The target is the ferritin-like metal-binding protein YciE from Balneolaceae.

Target sequence: MEKEKLQDYTTDLYALLKHTQKAVKTQKSSSKVDHTKAVDLLHDIDVALTEQLNEFDGMEDLLNDGTASTIKEKLATVSGSLAGLMDTQREDPVSKMLRDDYTALSMIASGYTMLHTAALGAGEDHLAEFTKSSLTTIAALITETSRVMPHVVASELDVEQIAEAAETNTQECWNPETMMAEA

Starting nanobody, numbered sequentially like the target: QVQLVESGGGSVQAGGSLRLSCAASGQILSIFVMGWFRQAPGKEREGVAALKTLTGKTYYADSVKGRFTVSLDNAKNTVYLQMNSLKPEDTALYYCAAARLLGIDFFDPNGYDYWGQGTQVTVSA

Here is the predicted structure of the unmutated complex.
Amino acid sequence: MEKEKLQDYTTDLYALLKHTQKAVKTQKSSSKVDHTKAVDLLHDIDVALTEQLNEFDGMEDLLNDGTASTIKEKLATVSGSLAGLMDTQREDPVSKMLRDDYTALSMIASGYTMLHTAALGAGEDHLAEFTKSSLTTIAALITETSRVMPHVVASELDVEQIAEAAETNTQECWNPETMMAEA
Amino acid sequence: QVQLVESGGGSVQAGGSLRLSCAASGQILSIFVMGWFRQAPGKEREGVAALKTLTGKTYYADSVKGRFTVSLDNAKNTVYLQMNSLKPEDTALYYCAAARLLGIDFFDPNGYDYWGQGTQVTVSA
């Protein structure tokens, strides 16, 4: 029972990672992606997803789903369920690409949280450590995406001079405790 | 819960070279940026170089481009700053810093969560 849940959560997450990686590689090939911060962000995401997928590839017993869909069926289900999200077109504005990236990374973060919880419950210490480390990376990428978005939007709207203010203002909404106390 | 320990400082004549080391220990899997800062007497702490741990991409202040190289040895969890063609103006206390966030200003000390004690570099004319 616990093994079946680990396999189910792993294969669902693997399929989401794979779908997201494919979409990010397509985004990187778009000629619209020329803002330095966006290029760096997409590279960071691609490297992280590639490394996490490689680690999962070494966990063949978790990818072998004896009672659930195969990886191929899981990939097809994810692609169908995410129709419209991460359906990346090379002509899409970069702001739409980053919005989709943020959404997909958030779903991945939840997938890692689910798998980490199941791993702890099953006493799978290596998997628990891997999922926590991976979630830490995904959280950093979500944060990076949110910091880059104002710069991309300001560039698209030809108002680059307000990008740093927009980044600061929007980041304050997530971390109100880090604001200085009133004097 | 990350400790940073710098070493490799010392005295050198202008035109010389030094290599600084920064050994990281603790919960290092949460570190995404390593930076080098310096502070000369009576001046503000300034960013010198930075490295993203995920990708290995490096960033340099204009004053050190082409002379300094930052690198990472993942097996030893150690960041290096190779300083070549040293000038008297490079004289400062050099600090290693680490950040848990990727989207920071690499040369703003406020973006960094962990700091070493510093190692002195002195460049004589």
């Amino acid at each position: 029972m616990e093994k079946e849940k680990l396999q189910d959560y792993t294969t669902d997450l693997y399929a989401l990672l794979k779908h997201t990686q494919k979409a990010v590689k397509t985004q990187k090939s778009s000629s619209k992606v020329d803002h330095t911060k966006a290029v760096d962000l997409l590279h960071d995401i691609d490297v992280a997803l590639t490394e996490q997928l490689n680690e999962f590839d070494g966990m063949e017993d978790l990818l072998n789903d004896g009672t659930a869909s195969t990886i191929k069926e899981k990939l097809a289900t994810v692609s169908g369920s995410l129709a419209g999200l991460m359906d990346t077109q090379r002509e899409d504005p970069v702001s739409k690409m980053l919005r989709d990236d943020y959404t997909a990374l958030s779903m991945i973060a939840s997938g890692y949280t689910m798998l980490h919880t199941a791993a702890l419950g099953a006493g799978e210490d290596h998997l628990a450590e891997f999922t926590k480390s991976s979630l830490t990376t995904i959280a950093a990428l979500i944060t990076e995406t949110s910091r880059v978005m104002p710069h991309v939007v300001a560039s698209e709207l030809d108002v680059e001079q307000i990008a740093e203010a927009a980044e600061t203002n929007t980041q304050e909404c997530w971390n109100p405790e880090t604001m200085m106390a009133e004097a | 819960q990350v400790q940073l320990v710098e070493s490799g400082g010392g005295s050198v004549q202008a035109g010389g070279s030094l290599r600084l080391s920064c050994a990281a220990s603790g919960q290092i899997l949460s570190i995404f940026v390593m930076g080098w800062f310096r502070q000369a007497p009576g001046k503000e702490r300034e960013g010198v170089a930075a490295l993203k741990t995920l990708t290995g991409k490096t960033y340099y202040a204009d004053s050190v481009k082409g002379r300094f190289t930052v690198s990472l040895d993942n097996a030893k969890n150690t960041v290096y700053l190779q300083m070549n063609s040293l000038k008297p103006e490079d004289t400062a206390l050099y600090y290693c810093a680490a950040a848990r966030l990727l989207g920071i200003d690499f040369f703003d000390p406020n973006g960094y969560d962990y700091w070493g004690q510093g190692t002195q570099v002195t460049v004589s004319a």

Every structure here, and every gain, loss or tie, is computed rather than measured.

In which direction is predicted binding pushed by valine in place of the binder's Leu29 (CDR1), with arginine and lysine in place of Leu102 and Gly103 (CDR3)? The starting design has no reliable placement on the target, so their contacts are unknown.

Predicted binding goes down. The variant also lacks a reliable placement, leaving no contacts to explain the drop.

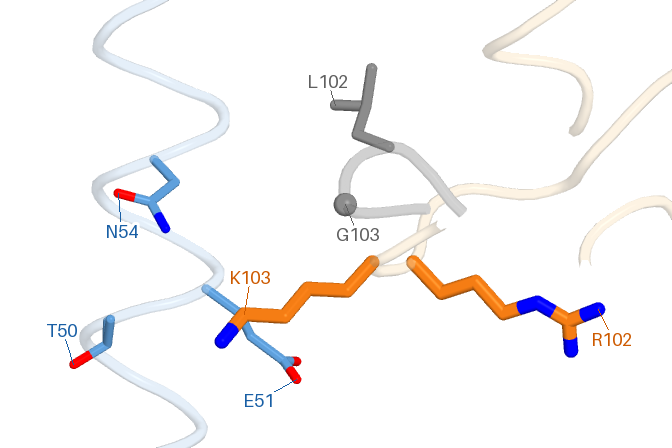
Arg102 and Lys103 by the target's Thr50, Glu51 and Asn54, with the old binder overlaid (old side chains gray, new ones orange, target residues blue). In every panel, a dashed line is a polar contact in that particular model; the discussion ignores those that don't recur across predictions.

What is the call on tryptophan in place of the binder's Leu54 (CDR2), whose contacts are likewise unknown: keep, cut or indifferent?

Cut, as predicted binding worsens. The binder's position remains uncertain, and so does the cause.

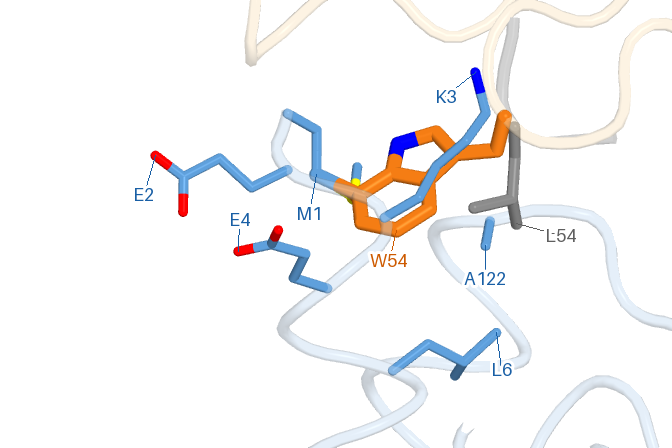
Trp54 by the target's Met1 to Glu4, with the old binder overlaid.

A colleague expects poorer binding with leucines in place of the binder's Ser30 and Phe32 (CDR1) and proline in place of Arg100 (CDR3), none with established contacts. Do the predictions agree?

Yes, predicted binding is weaker. No dependable pose emerges, and the three effects cannot be separated.

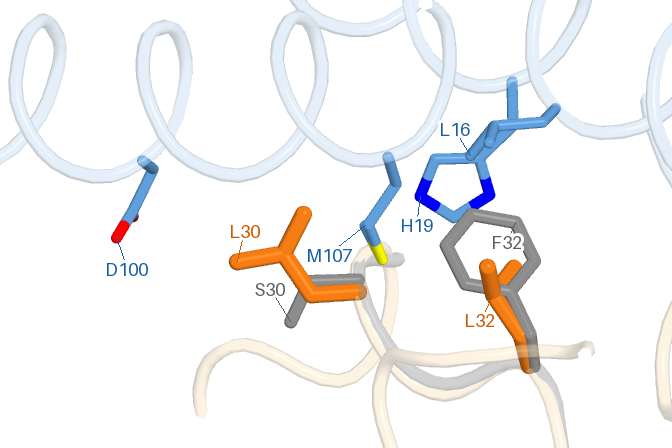
Leu30 and Leu32 by the target's Leu16, His19 and Met107, with the old binder overlaid.

Should phenylalanine in place of the binder's Leu101 (CDR3), which has no known partner, bind worse than the starting design?

Yes, it is predicted to bind worse. The larger hydrophobic side chain yields no trustworthy interface to interpret.

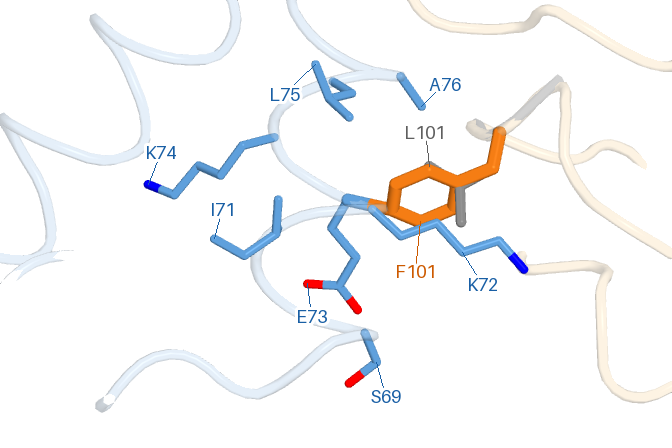
Phe101 by the target's Ser69 and Ile71 to Ala76, with the old binder overlaid.

Which way does arginine in place of that same Leu101 move predicted binding?

Predicted binding rises, and this becomes the best design so far. The binder now has a credible pose, with Arg101 near the target's Arg147. Like charges repel, so this contact does not explain the gain. The position may simply suit a polar side chain better than leucine or phenylalanine.

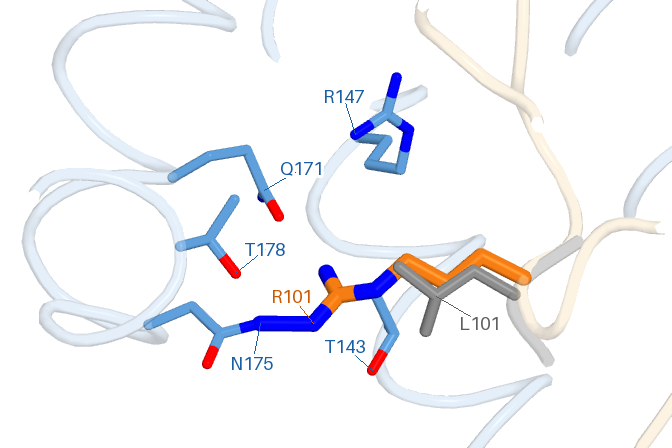
Arg101 with the target's Thr143, Arg147 and Gln171.

Keep, cut or indifferent: threonine in place of the binder's Ile28 (CDR1), with leucine and glutamate in place of Phe107 and Gly111 (CDR3)? None of the old residues touches the target consistently.

Keep, since predicted binding improves, and all three carry forward. Glu111 forms a salt bridge with the target's Arg147, while Thr28 and Leu107 make no lasting contact. The binder's Lys52 loses a salt bridge to the target's Glu144, and its Tyr59 loses a hydrogen bond to the target's Asp40. The new charge pair may help, but no substitution can be credited alone.

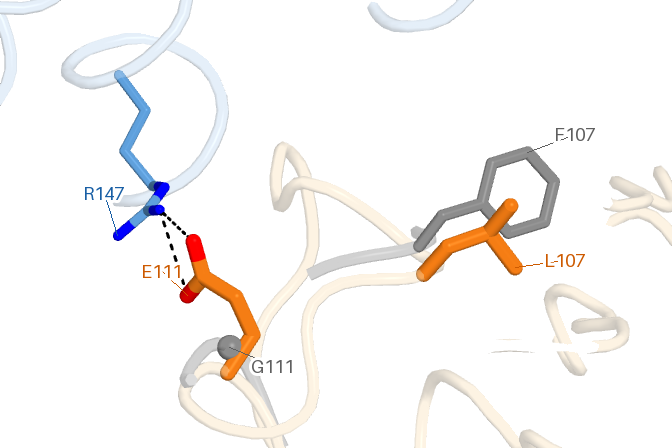
Glu111 and Leu107 with the target's Arg147.

Is a colleague right to expect weaker binding with phenylalanine in place of the binder's Leu102, which rests against the target's Glu144?

Yes, predicted binding is far weaker. Phe102 reaches the target's Asp44, Ala140, Leu141 and Glu144. However, the binder's Leu54 loses contact with Asp44, and its Gly103 loses a backbone hydrogen bond to the target's Arg147. The ring probably disturbs its neighbours' fit, so touching more residues need not help.

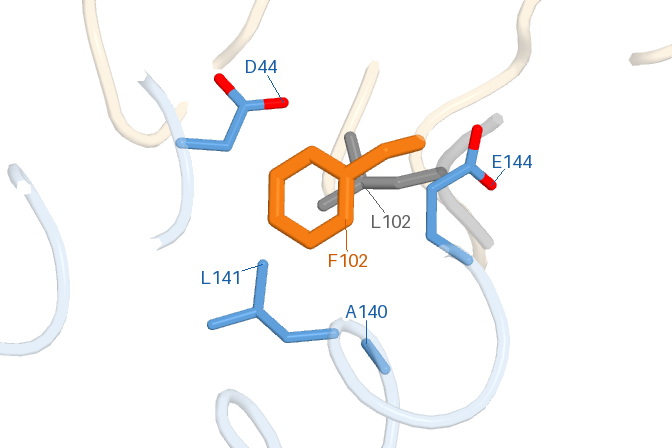
Phe102 with the target's Asp44, Ala140, Leu141 and Glu144.

Should we expect worse binding with threonine, tyrosine and asparagine in place of the binder's Phe32, Leu54 and Leu102, respectively? Phe32 lies against the target's Thr136, Thr137 and Ala140, Leu54 against its Asp44, Val47 and Ala48, and Leu102 against its Glu144.

Yes, predicted binding is much worse than in the best design so far, and the pose becomes unreliable. Altering three hydrophobic contacts probably costs too much packing, though each one's share is unknown.

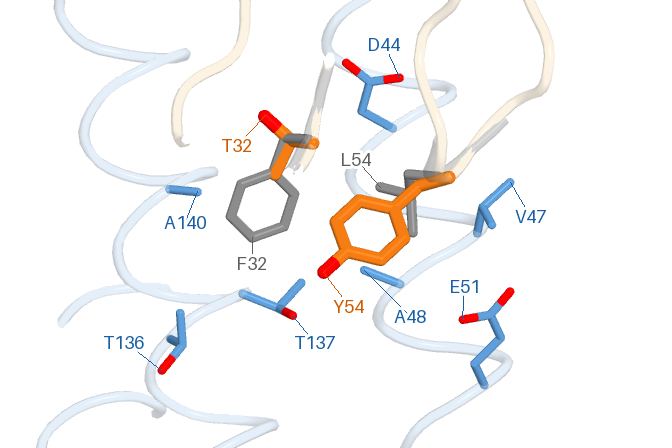
Tyr54 and Thr32 on the earlier pose, by the target's Val47, Ala48, Thr136 and Ala140.

Where does predicted binding go with only aspartate in place of the binder's Leu54, which covers the target's Asp44, Val47 and Ala48?

Predicted binding falls steeply, and no clear pose remains. Aspartate would take hydrophobic cover from Val47 and Ala48 and put negative charge near the target's Asp44 and Glu51, both likely costs.

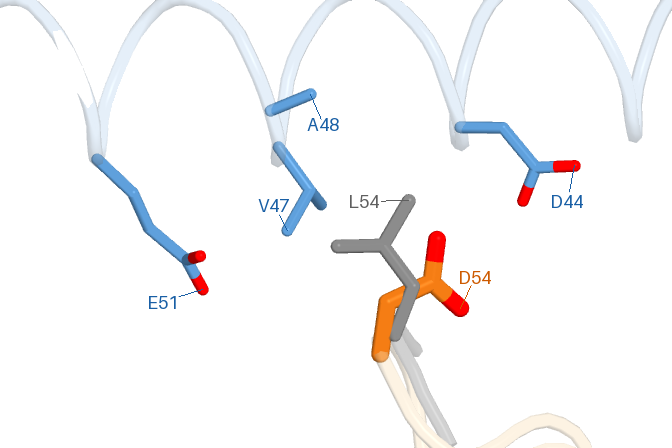
Asp54 on the earlier pose, by the target's Asp44, Val47, Ala48 and Glu51.

What is the call on aspartate, phenylalanine and arginine in place of the binder's Ser30, Leu54 and Leu102, respectively? Ser30 grazes the target's Thr136, Leu54 covers its Asp44, Val47 and Ala48, and Leu102 meets its Glu144.

Cut, because predicted binding worsens greatly and the placement becomes uncertain. Either leucine's shape may be missed, but this variant cannot say which substitution matters.

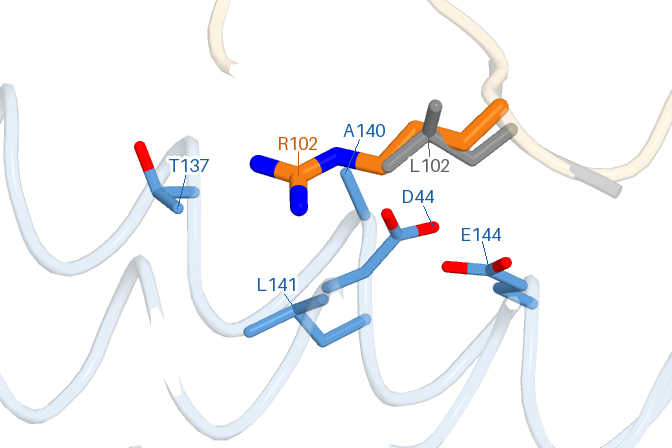
Arg102 on the earlier pose, by the target's Asp44, Leu141 and Glu144.

A colleague expects poorer binding with histidine in place of the binder's Phe32, plus tyrosine and lysine in place of Lys52 and Thr55 (CDR2). Phe32 contacts the target's Thr136, Thr137 and Ala140, Lys52 now forms a salt bridge with its Asp44, and Thr55 sits against its His43, Asp44 and Val47. Is the colleague right?

Yes, predicted binding is far poorer, with no dependable pose. The loss of a charge pair, altered packing or both could be responsible.

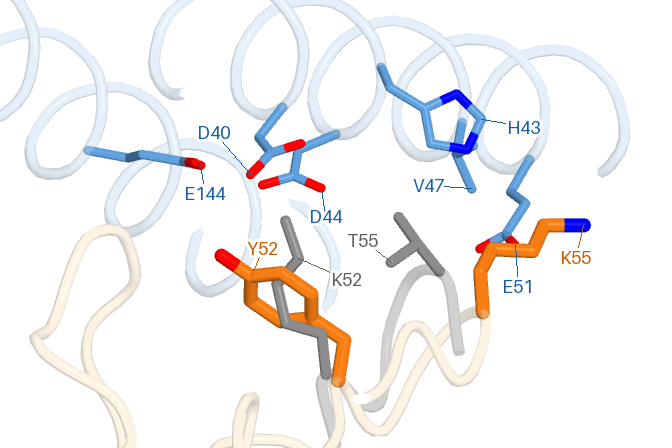
Lys55 and Tyr52 on the earlier pose, by the target's His43, Asp44 and Val47.

Should arginine alone in place of the binder's Leu102, beside the target's Glu144, bind worse than the best design so far?

Yes, it is predicted to bind much worse, and the pose is no longer credible. A nearby acid does not guarantee a useful salt bridge. Given the phenylalanine result, this spot seems to need leucine's size and shape.

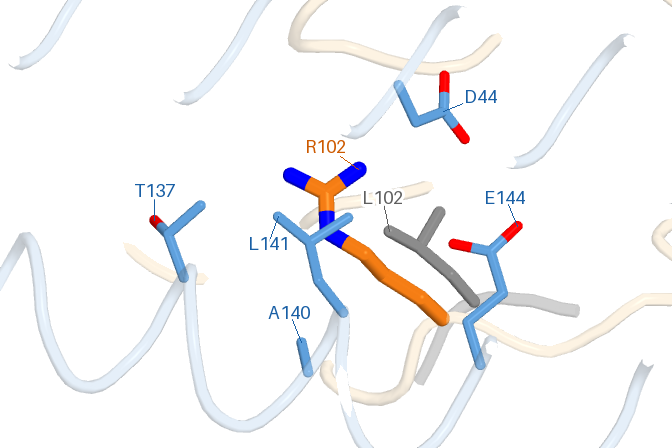
Arg102 with the target's Asp44, Ala140, Leu141 and Glu144.

In which direction does tyrosine in place of the binder's Phe106 (CDR3), which makes no regular target contact, push predicted binding?

Predicted binding goes up, and Tyr106 joins the best design so far. It only brushes the target's Glu144. The added hydroxyl may suit these polar surroundings, but so light a contact hardly explains the gain.

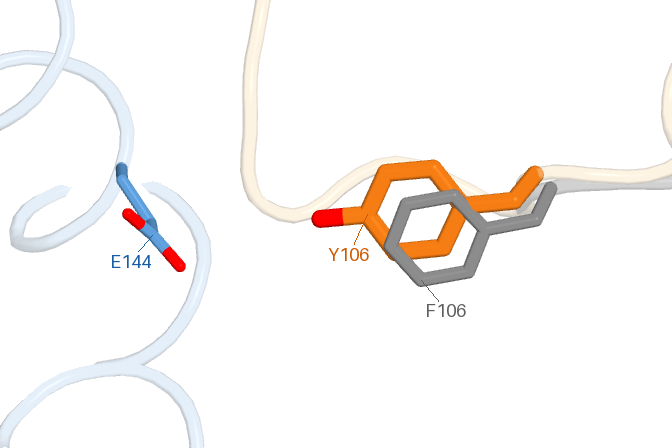
Tyr106 with the target's Glu144.

Keep, cut or indifferent for tyrosine in place of the binder's Ile104 (CDR3), which lightly touches the target's Arg147?

Cut, as predicted binding drops sharply and the pose becomes doubtful. Isoleucine's slight contact does not account for this, though the ring might crowd the interface or reshape the loop.

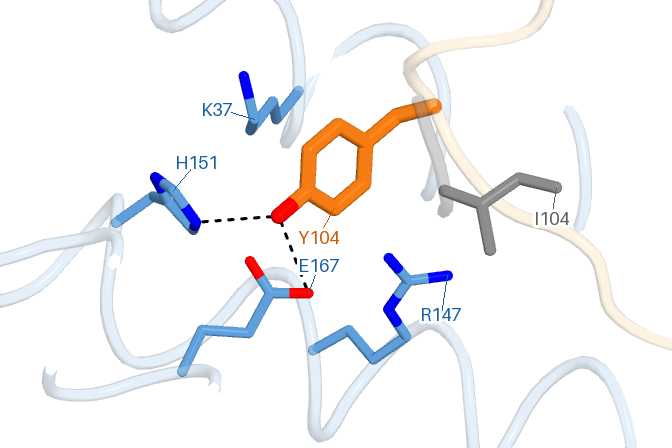
Tyr104 with the target's Lys37, Arg147, His151 and Glu167.

Is it true, as a colleague expects, that tyrosine in place of the binder's Glu111, the salt-bridge partner of the target's Arg147, weakens binding?

No, predicted binding is comparable, and Glu111 stays. Tyr111 skims the target's Glu167, while the backbone of the binder's Leu102 gains a hydrogen bond to Arg147. The salt bridge appears dispensable, perhaps because this bond compensates.

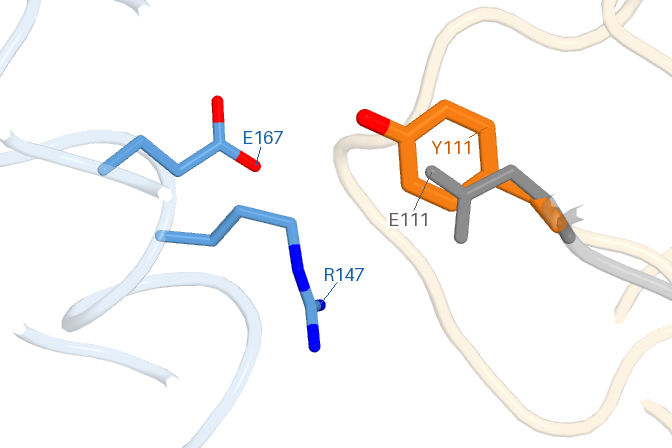
Tyr111 with the target's Arg147 and Glu167.

Should we expect worse binding with only tyrosine in place of the binder's Lys52, which pairs with the target's Asp44?

Yes, predicted binding is far worse, and the binder has no reliable placement. A bulky neutral ring probably cannot replace a flexible positive side chain near the target's Asp40, Asp44 and Glu144.

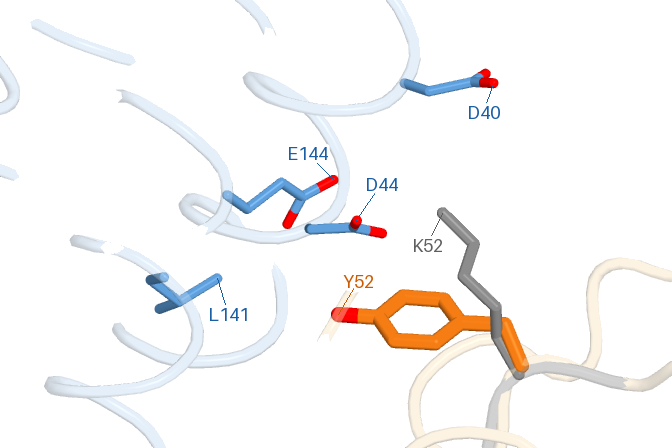
Tyr52 on the earlier pose, by the target's Asp40, Asp44 and Glu144.

Which way does predicted binding move with glycine in place of the binder's Ser30 and glutamates in place of Arg100 and Leu102? Ser30 and Arg100 just reach the target's Thr136 and Ala140, respectively, and Leu102 leans on its Glu144.

Predicted binding falls a long way, and no convincing pose remains. The glutamates may be repelled by this acidic surface, and leucine's fit is again lost, but the effects are not isolated.

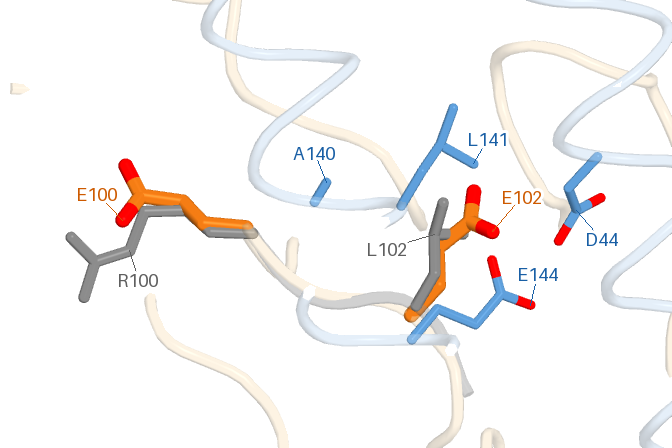
Glu102 and Glu100 on the earlier pose, by the target's Asp44, Ala140 and Glu144.

The best design overall carries Thr28, Arg101, Tyr106, Leu107 and Glu111. It is predicted to bind far better than the start, with moderate confidence in its interface.

Final sequence: QVQLVESGGGSVQAGGSLRLSCAASGQTLSIFVMGWFRQAPGKEREGVAALKTLTGKTYYADSVKGRFTVSLDNAKNTVYLQMNSLKPEDTALYYCAAARRLGIDYLDPNEYDYWGQGTQVTVSA

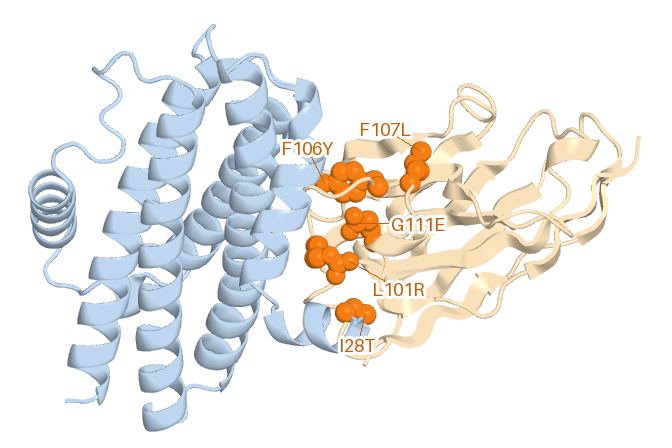
The final complex, with the target pale blue, the binder pale orange and the substituted side chains as orange spheres.

On this helical face of the target, the predictions favor positive charge facing acids, alongside closely fitted packing. The binder's Lys52 and Lys57 pair with the target's Asp44 and Asp40, respectively. Its Leu54 covers the target's Val47 and Ala48, and its Leu102 rests on the target's Glu144, with medium-sized aliphatic side chains apparently suiting both spots. Binder Phe32 lies on target Thr136, Thr137 and Ala140, and binder Thr55 on target His43, Asp44 and Val47, although neither was changed alone.

The target's Arg147 engages the binder's Gly103 backbone and Glu111, where tyrosine serves about equally well. The predictions also favor arginine at binder position 101 and tyrosine at 106, for reasons the contacts leave unclear. They argue against aromatic rings at binder positions 52, 101, 102 and 104, an acid at 54, and arginine at 102.